The target is a DUF2946 family protein from Betaproteobacteria; the stretch shown may be one domain of it.

Target sequence: MADPAIAALARWPNVPHVYGWLSLDRRGQWRLQGSPITNPHITEFIGRNYASDEHGAWFFQNGPQRVYVKLDYTPWILRIGEQQMLTTHTGQAIQAASAALLDESGNLLIAFERGISLVEDHDLPALLDALHDPAGKTAGEEALVFVMSRERVPLTLDWQALHLPLAPVRSSDIPARFGFIADPQPAPDPK

Starting binder, a 93-residue minibinder: HEEFEEEFDEDNQEDIYALLLRIIFIALKKGGDPEEIDELIKLLNETDDDIDWEEFEQLFKIVKPVFKDSDFDEEFREEEEERRRRRRRRRRR

This is the structural model for those sequences.
Amino acid sequence: MADPAIAALARWPNVPHVYGWLSLDRRGQWRLQGSPITNPHITEFIGRNYASDEHGAWFFQNGPQRVYVKLDYTPWILRIGEQQMLTTHTGQAIQAASAALLDESGNLLIAFERGISLVEDHDLPALLDALHDPAGKTAGEEALVFVMSRERVPLTLDWQALHLPLAPVRSSDIPARFGFIADPQPAPDPK
Amino acid sequence: HEEFEEEFDEDNQEDIYALLLRIIFIALKKGGDPEEIDELIKLLNETDDDIDWEEFEQLFKIVKPVFKDSDFDEEFREEEEERRRRRRRRRRR
Repeated sequence: MADPAIAALARWPNVPHVYGWLSLDRRGQWRLQGSPITNPHITEFIGRNYASDEHGAWFFQNGPQRVYVKLDYTPWILRIGEQQMLTTHTGQAIQAASAALLDESGNLLIAFERGISLVEDHDLPALLDALHDPAGKTAGEEALVFVMSRERVPLTLDWQALHLPLAPVRSSDIPARFGFIADPQPAPDPK
Repeated sequence: HEEFEEEFDEDNQEDIYALLLRIIFIALKKGGDPEEIDELIKLLNETDDDIDWEEFEQLFKIVKPVFKDSDFDEEFREEEEERRRRRRRRRRR
């Protein structure tokens, strides 16, 4: 390395952790200062190093540095990927899930082994058409009416190998229910 | 010391990405010019190719003024202290 500053930064094992600069939007895009990062090699690198701590804060682990992520909603974003498999924004197809949730705005969420996910808006119509009542009829865009009715019509999401019960949820309850922090904050400075 | 876990390899693509992103986030934390950081992001987004060492050095010049020599003196002392702690914990293998 020719530049001393580069050498110092490369060898800096006690690099400060950062908050408030990296975010994950509802379409699974990584954003830096609100600007999307679209270079696929960089987004794949961030995604391979995406993790959470014991407090439910999500971060990009960049060597010794943790870059904490502000989540617009959920830690995971799903799209319909290859072979119609629901696939995380980090490129991993989900093989199993435990529940589907429909929030008050009509967003579809999937609870799976790694936590809670949001189906991104472009794929939502296809997934809503995979919601069925007990007679096998498709609920479609009326799904929210069905789950919020006094009769609470039981719906299931049937997508590929997934067959999930659907329940309503309030979006404000999601972070506490699934144990994550949407907007991690640094600890107060020590005296 | 058995290995240099912290060493940067200019030919290793993941090391280049790790260092680039480290530099960006430190520059933002130090109050770097938001427009220069946005220009850097725009340059990153203009290609779908890997970034080689020469391209990295050009990108670094955009944010280099944020880093002063004094910024590294304390951090180097902390690096040496951390290395001493790791040597004590690791013991001879």

Every complex described here was modelled by computer, and every verdict on binding is a prediction drawn from that modelled interface, not a laboratory measurement.

## Step 1: Arg22Val + Phe60Gly

The first step changed two helical residues of the binder. The side chain of Arg22, in helix 1, hydrogen-bonded to the backbone of the target's Leu9 and lay against the target's Val15 and Pro64. Phe60, in helix 3, sat against the target's Ala5 and Ile6.

Together the substitutions were predicted to impair binding severely, so the starting design remained the best design so far. Val22 kept only Val15, Gly60 came no more than loosely near the target's Pro4, and the whole pose shifted. A likely reason is that valine cannot make arginine's hydrogen bond and glycine has no side chain to fill phenylalanine's place. The pair does not show which loss mattered more.

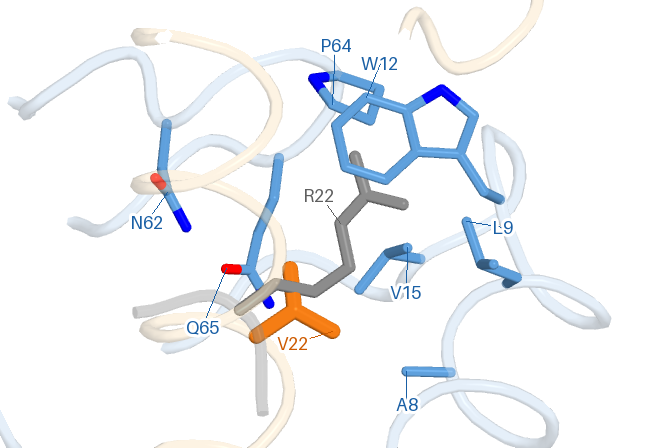
Close-up of Arg22Val on the binder, with the old side chain in gray, the new one in orange and target residues including Leu9, Val15 and Pro64 in blue. Dashes in these pictures mark polar contacts in a single prediction; the text goes by what most predictions agree on, which may be fewer bonds.

## Step 2: Glu14Asp + Asp50Tyr

Glu14, in helix 1, formed a salt bridge with the target's Arg48 and rested on the target's Phe45. Asp50, in the loop before helix 3, touched the target's His41 and hydrogen-bonded to it.

This pair was predicted to improve binding, and both substitutions were carried forward into a new best design so far. Asp14 kept the salt bridge and the Phe45 contact, as its unchanged negative charge would allow. Tyr50 gave up the hydrogen bond but still lay against His41, where its larger aromatic side chain may have offered more contact surface. The two were not tested apart, so the gain belongs to the pair.

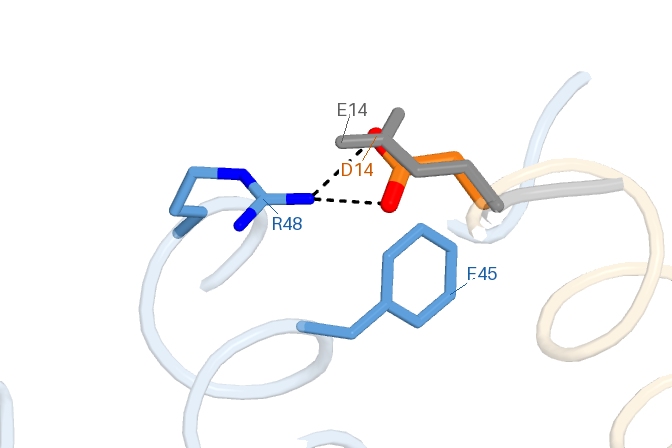
Close-up of Glu14Asp on the binder, with the target's Phe45 and Arg48.

## Step 3: Pro34Val + Phe67Tyr

Pro34, in helix 2, made a hydrogen bond through its backbone to the target's Gln33. Phe67, in a loop, covered the target's Leu9.

The change was predicted to be harmless, leaving binding about where it was, and the best design so far was kept. Val34 lost its contact with the target, while Tyr67 stayed on Leu9. Tyrosine is still aromatic and close to phenylalanine in size, which probably explains why that contact survived.

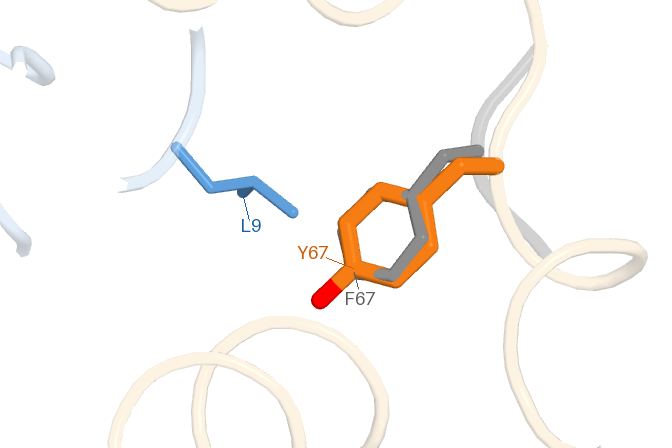
Close-up of Phe67Tyr on the binder, with the target's Leu9.

## Step 4: Glu7Trp + Phe67Ile

Position 67 was varied again, this time with Glu7, a loop residue near the binder's start that had no lasting contact with the target. Phe67 still covered the target's Leu9.

The combination was predicted to weaken binding by a large margin and was dropped. Yet Trp7 also found no lasting contact, and Ile67 remained on Leu9. Some contacts from helix 1 disappeared, including Ile26 with the target's Pro16 and Lys29 with the target's Val18. Isoleucine is nonpolar but lacks an aromatic ring, which may have cost something at Leu9; the contacts alone do not explain so large a drop.

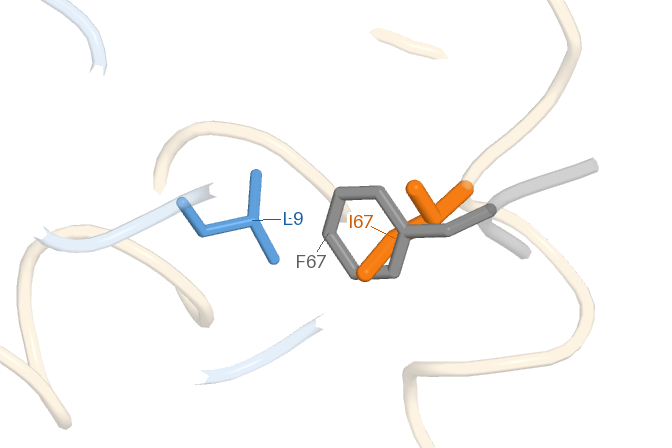
Close-up of Phe67Ile on the binder, with the target's Leu9.

## Step 5: Leu44Gln + Trp53Val

Leu44, in helix 2, lay against the target's Ile42. Trp53, in helix 3, covered the target's Met1 and Ile6.

These substitutions were predicted to be harmful, and the best design so far did not change. Gln44 kept Ile42 and its backbone gained a hydrogen bond to the target's Asn39, but Val53 lost both of tryptophan's partners. Valine is much smaller, so lost nonpolar surface at position 53 is a plausible cause, though neither change was tried alone.

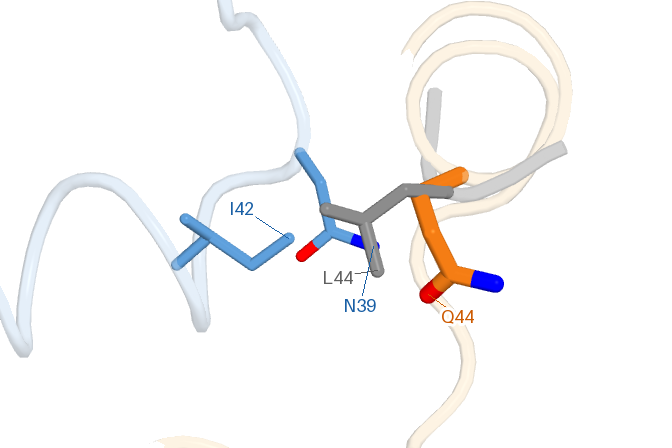
Close-up of Leu44Gln on the binder, with the target's Asn39 and Ile42.

## Step 6: Leu19Arg + Phe76Gln

Leu19, in helix 1, touched the target's Ala10. Phe76, in helix 4, reached the target's Ala8, Arg11, Trp12 and Pro13.

Binding was predicted to diminish greatly, and neither substitution was kept. Arg19 made only a glancing approach to Trp12, and Gln76 lost all four of phenylalanine's contacts. Both changes put a polar or charged side chain where a nonpolar one had been, a poor match for the nonpolar residues in this part of the target. How the damage divides between them is unknown.

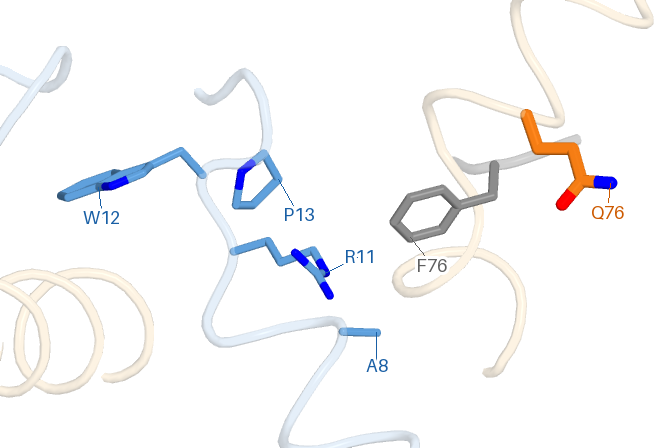
Close-up of Phe76Gln on the binder, with the target's Ala8, Arg11, Trp12 and Pro13.

## Step 7: Glu6Ile + Phe56Tyr

Glu6, in the binder's leading loop, was only loosely near the target's Gly63 and Pro64. Phe56, in helix 3, sat on the target's Ile6.

The pair was predicted to impair binding, so the best design so far stood. Ile6 on the binder was again only loosely placed, now near the target's Ala10 and Pro64, and Tyr56 kept its contact with the target's Ile6. Tyrosine's added hydroxyl may suit a nonpolar neighbor less well, but the direct contacts hardly changed and do not settle the matter.

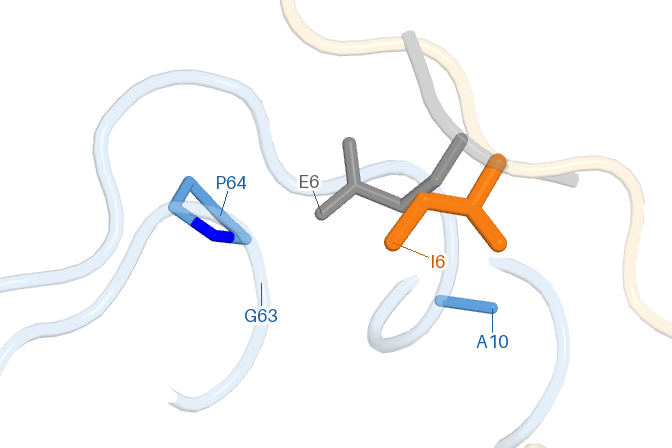
Close-up of Glu6Ile on the binder, with the target's Ala10, Gly63 and Pro64.

## Step 8: Ala18Met + Asp48Glu

Ala18, in helix 1, touched the target's Phe45 and used its backbone to hydrogen-bond to the target's Asn62. Asp48, in a loop, lay against the target's Pro40 and made a backbone hydrogen bond to the target's His41.

Predicted binding was essentially unchanged, and the best design so far was retained. Met18 exchanged Phe45 for contact with Asn62, while Glu48 lost Pro40. Both backbone hydrogen bonds survived, which may be why these changes in side-chain size were tolerated.

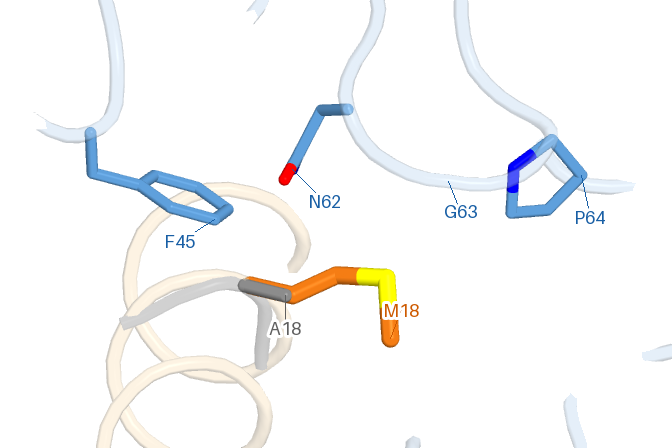
Close-up of Ala18Met on the binder, with the target's Phe45, Asn62, Gly63 and Pro64.

## Step 9: Glu6Asp + Leu19Phe

Glu6 still lay loosely near the target's Gly63 and Pro64, and Leu19 touched the target's Ala10.

Despite some added contact, the two substitutions together were predicted to weaken binding, and they were set aside. Asp6 had no lasting contact. Phe19 held Ala10 and also reached the target's Ile6 and Leu9, but the binder's Arg22 lost its side-chain hydrogen bond to the backbone of Leu9. The larger phenylalanine may have crowded its surroundings, so that more contact did not mean a better fit.

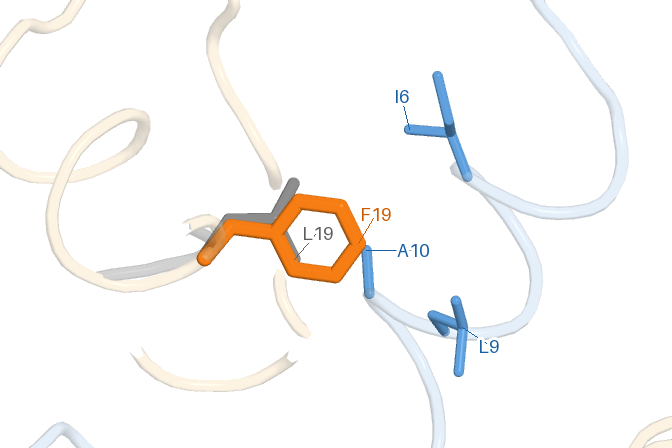
Close-up of Leu19Phe on the binder, with the target's Ile6, Leu9 and Ala10.

## Step 10: Tyr17Ile + Ile37Val

Tyr17, in helix 1, lay against the target's His41, Ile42 and Phe45. Ile37, in helix 2, touched the target's Gln33.

Here the prediction was for stronger binding, and both substitutions entered the best design so far. Ile17 held the same three target residues without tyrosine's hydroxyl, and Val37 reached the target's Trp21 and Leu32 as well as Gln33. Nonpolar side chains of modest size probably suit these mostly nonpolar neighbors. Neither substitution can claim the gain alone.

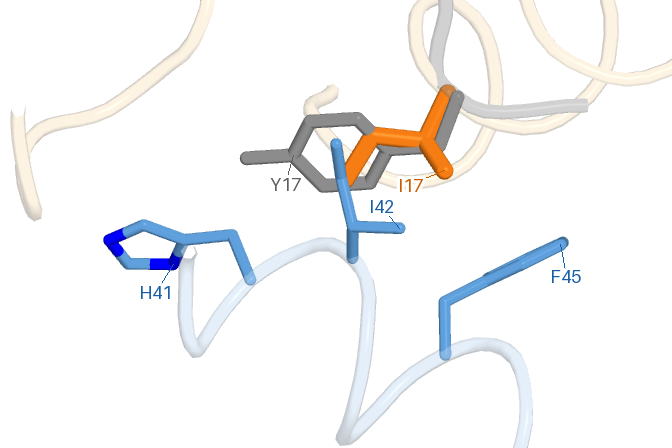
Close-up of Tyr17Ile on the binder, with the target's His41, Ile42 and Phe45.

## Step 11: Gln13Arg + Leu28Ile

Gln13, at the start of helix 1, was only loosely near the target's His41. Leu28, farther along that helix, covered the target's Trp21 and Leu32.

The pair was predicted to be harmful and was not adopted. Arg13 had no lasting contact. Ile28 kept both of leucine's partners, but the neighboring Phe25 lost the target's Trp21 and Leu22. Isoleucine has leucine's size but a different branching, so a change of shape may have disturbed the fit nearby.

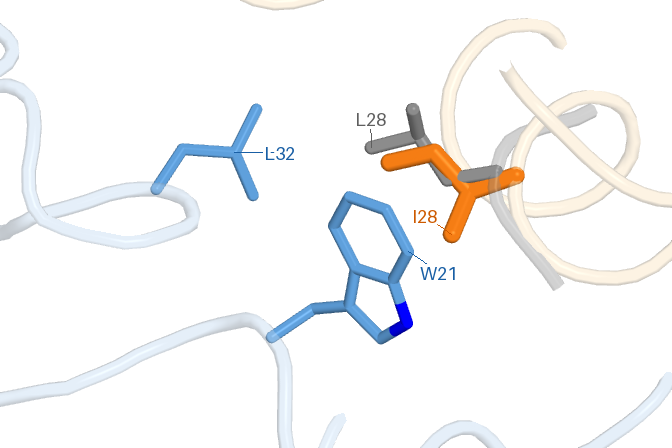
Close-up of Leu28Ile on the binder, with the target's Trp21 and Leu32.

## Step 12: Leu28Ile + Arg86Lys

The same change at Leu28, which covered the target's Trp21 and Leu32, was now joined by one at Arg86. That residue, in helix 4, had no lasting contact with the target.

Binding was again predicted to diminish, and the best design so far was unaltered. Ile28 kept Trp21 but lost Leu32, and Phe25 lost the target's Trp21, Leu22 and Phe60. Lys86 preserved the positive charge and still made no lasting contact, so the altered shape at position 28 is the likelier cause, though not a proven one.

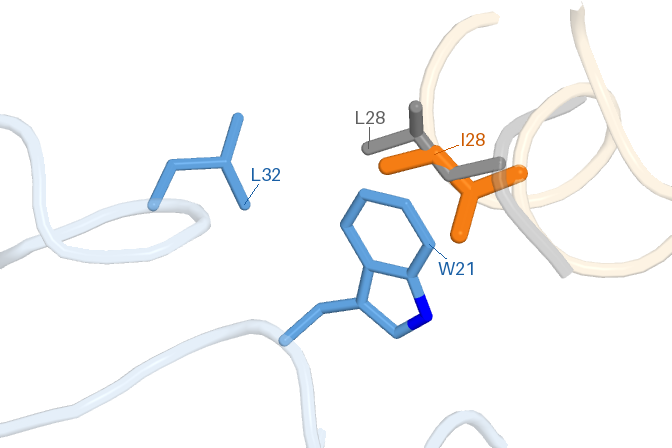
Close-up of Leu28Ile on the binder, with the target's Trp21 and Leu32.

## Step 13: Leu19Ile + Leu28Ile

Two leucines in helix 1 became isoleucines. Leu19 touched the target's Ala10, and Leu28 covered the target's Trp21 and Leu32.

The double substitution was predicted to impair binding severely, and it was discarded. Both isoleucines kept their predecessors' direct contacts. Even so, Phe25 again lost the target's Trp21, Leu22 and Phe60. The different branching of isoleucine may fit poorly at one or both positions, but the preserved contacts do not account for the size of the loss.

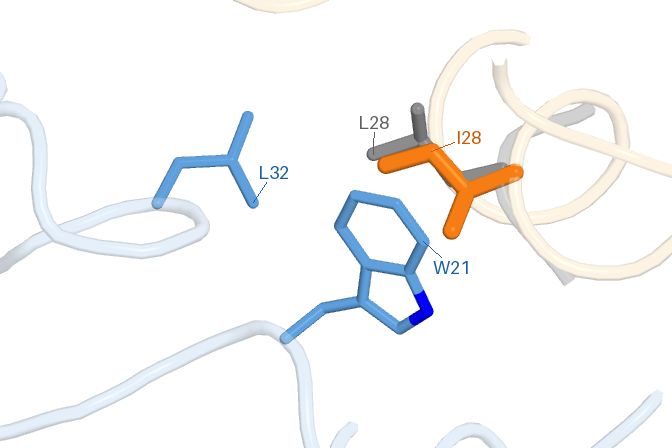
Close-up of Leu28Ile on the binder, made together with Leu19Ile, with the target's Trp21 and Leu32.

## Step 14: Arg22Pro + Phe60Pro

In the best design so far, the side chain of Arg22 hydrogen-bonded to the backbone of the target's Ala10 and lay against Val15 and Pro64. Phe60 covered the target's Asp3, Ala5, Ile6 and Leu9.

With proline at both positions, binding was predicted to be far weaker, and the substitutions were rejected. The model did not settle on a trustworthy arrangement, so no new contacts can be read from it. Proline tends to disrupt helices, and both positions are helical, which is a probable reason for the failure.

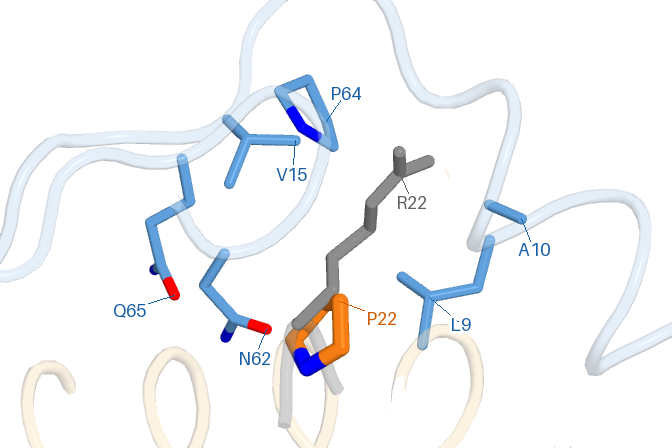
Close-up of Arg22Pro on the binder, with target residues including Ala10, Val15 and Pro64.

## Step 15: Arg22Asn + Glu79Leu

Arg22 had the same partners as before: the backbone of the target's Ala10, plus Val15 and Pro64. Glu79, in helix 4, lay against the target's Pro13.

This step was predicted to weaken binding, so the best design so far remained in place. Asn22 kept Val15 and hydrogen-bonded to the target's Gln65, but lost Ala10 and Pro64. Leu79 moved from Pro13 to Ala8. Asparagine is polar yet shorter than arginine, which may explain its reduced reach; the part played by Leu79 is unclear.

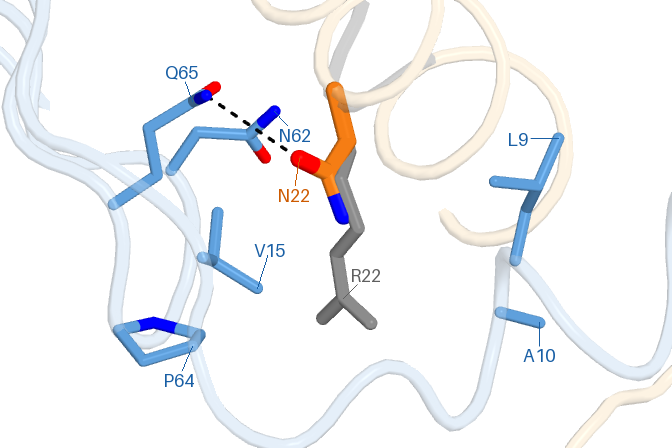
Close-up of Arg22Asn on the binder, with target residues including Ala10, Val15, Pro64 and Gln65.

## Step 16: Val37Ile + Phe60Ile

Val37 touched the target's Trp21, Leu32 and Gln33, while Phe60 covered Asp3, Ala5, Ile6 and Leu9. The first substitution restored the residue originally found at position 37.

The two were predicted to be harmful together, and neither was carried forward. Ile37 kept only Leu32, and Ile60 kept only the target's Ile6. Isoleucine is smaller than phenylalanine and has no ring, a likely reason for the lost coverage in helix 3. The change at position 37 may also have contributed.

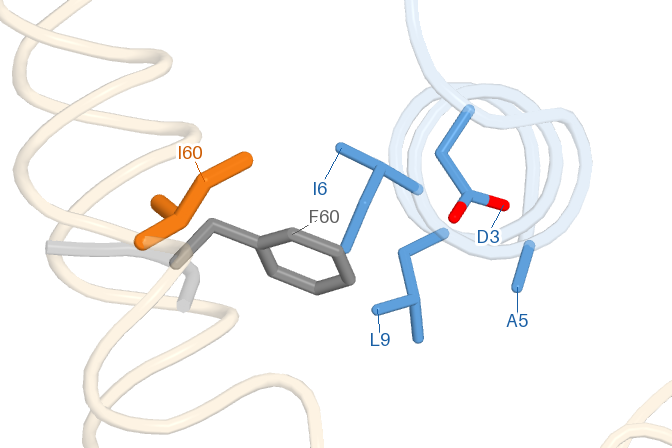
Close-up of Phe60Ile on the binder, with the target's Asp3, Ala5, Ile6 and Leu9.

## Step 17: Phe25Leu + Phe60Leu

Phe25, in helix 1, had wide contact with the target's Val18, Trp21, Leu22, Leu32, Phe60 and Val67. The binder's own Phe60 covered the target's Asp3, Ala5, Ile6 and Leu9.

Replacing both was predicted to diminish binding greatly, and the best design so far held its place. Leu25 kept Val18, Trp21 and Val67 but lost the other three, and Leu60 kept only Ile6. Leucine is nonpolar but smaller than phenylalanine and not aromatic, so both sites probably lost useful surface.

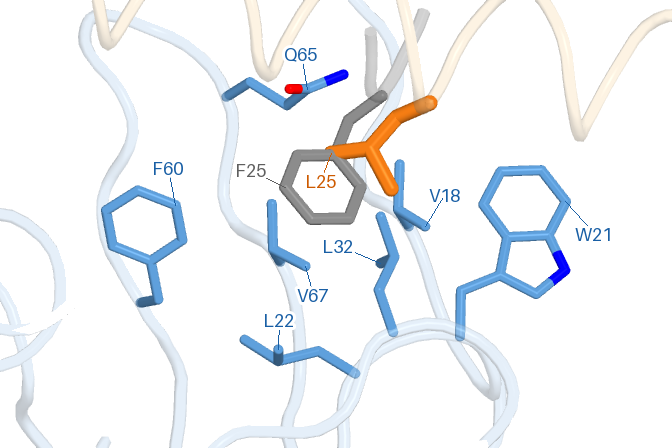
Close-up of Phe25Leu on the binder, with target residues including Val18, Trp21, Leu32, Phe60 and Val67.

## Step 18: Leu28Val + Glu78Ala

Leu28 covered the target's Trp21 and Leu32. Glu78, in helix 4, was only loosely near the target's Asn14.

The pair was predicted to impair binding, and it was not kept. Val28 held Trp21 but lost Leu32, while Phe25 lost the target's Trp21 and Leu22. Ala78 had no lasting contact. Valine's smaller side chain probably covers less of this nonpolar patch, although the change at position 78 was not separated from it.

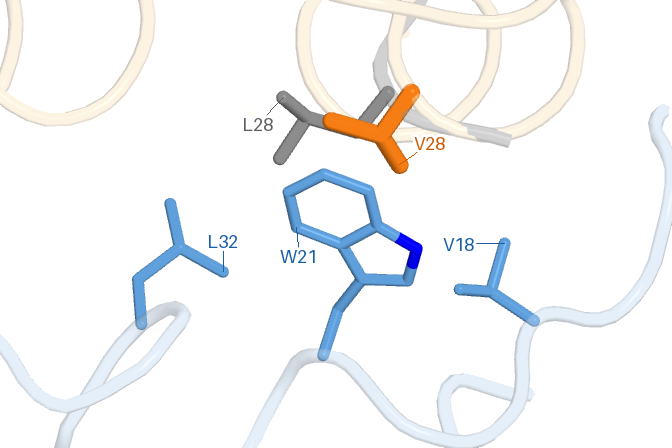
Close-up of Leu28Val on the binder, with the target's Val18, Trp21 and Leu32.

## The best design overall

The best design overall was the one reached in step 10. It carries Glu14Asp, Tyr17Ile, Ile37Val and Asp50Tyr, and is predicted to bind far more strongly than the starting design.

Best design: HEEFEEEFDEDNQDDIIALLLRIIFIALKKGGDPEEVDELIKLLNETDDYIDWEEFEQLFKIVKPVFKDSDFDEEFREEEEERRRRRRRRRRR

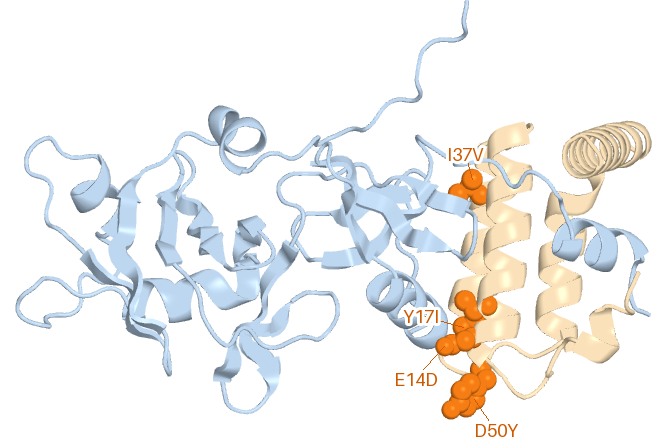
The whole final complex, with the target in pale blue, the binder in pale orange and the side chains that differ from the start as orange spheres.

## What this target wants from a binder

The predictions favor a largely nonpolar interface, with a few well-placed polar contacts. In helix 1, Phe25 and Leu28 cover a patch that includes the target's Trp21 and Leu32. Leucine at position 25 and isoleucine or valine at position 28 all appeared in weaker designs, always with a partner substitution. The safest reading is to keep a large aromatic residue at 25 and leucine at 28. Leucine also looks best at 19, where arginine, phenylalanine and isoleucine each came in a losing pair.

Across the target's Ala5, Ile6 and Leu9, the predictions favor phenylalanine at binder position 60; glycine, proline, isoleucine and leucine all accompanied losses. Aromatic residues also seem worth keeping at 53 and 76. At 67, tyrosine was tolerated, while isoleucine came with a large loss.

Arg22 combines a side-chain hydrogen bond to the target's backbone with nonpolar contact, and neither valine, asparagine nor proline replaced it successfully. A negative charge at 14 suits the target's Arg48. The gains also favor isoleucine at 17, valine at 37 and tyrosine at 50, though their separate shares are unknown.

What to avoid is proline within the helices, polar or charged replacements at nonpolar contact points, and smaller side chains where an aromatic one spans several target residues. Extra contact is not a reliable guide by itself, as phenylalanine at 19 suggests. Since every substitution was tested in a pair, these lessons are best treated as well-supported guesses until single changes are examined.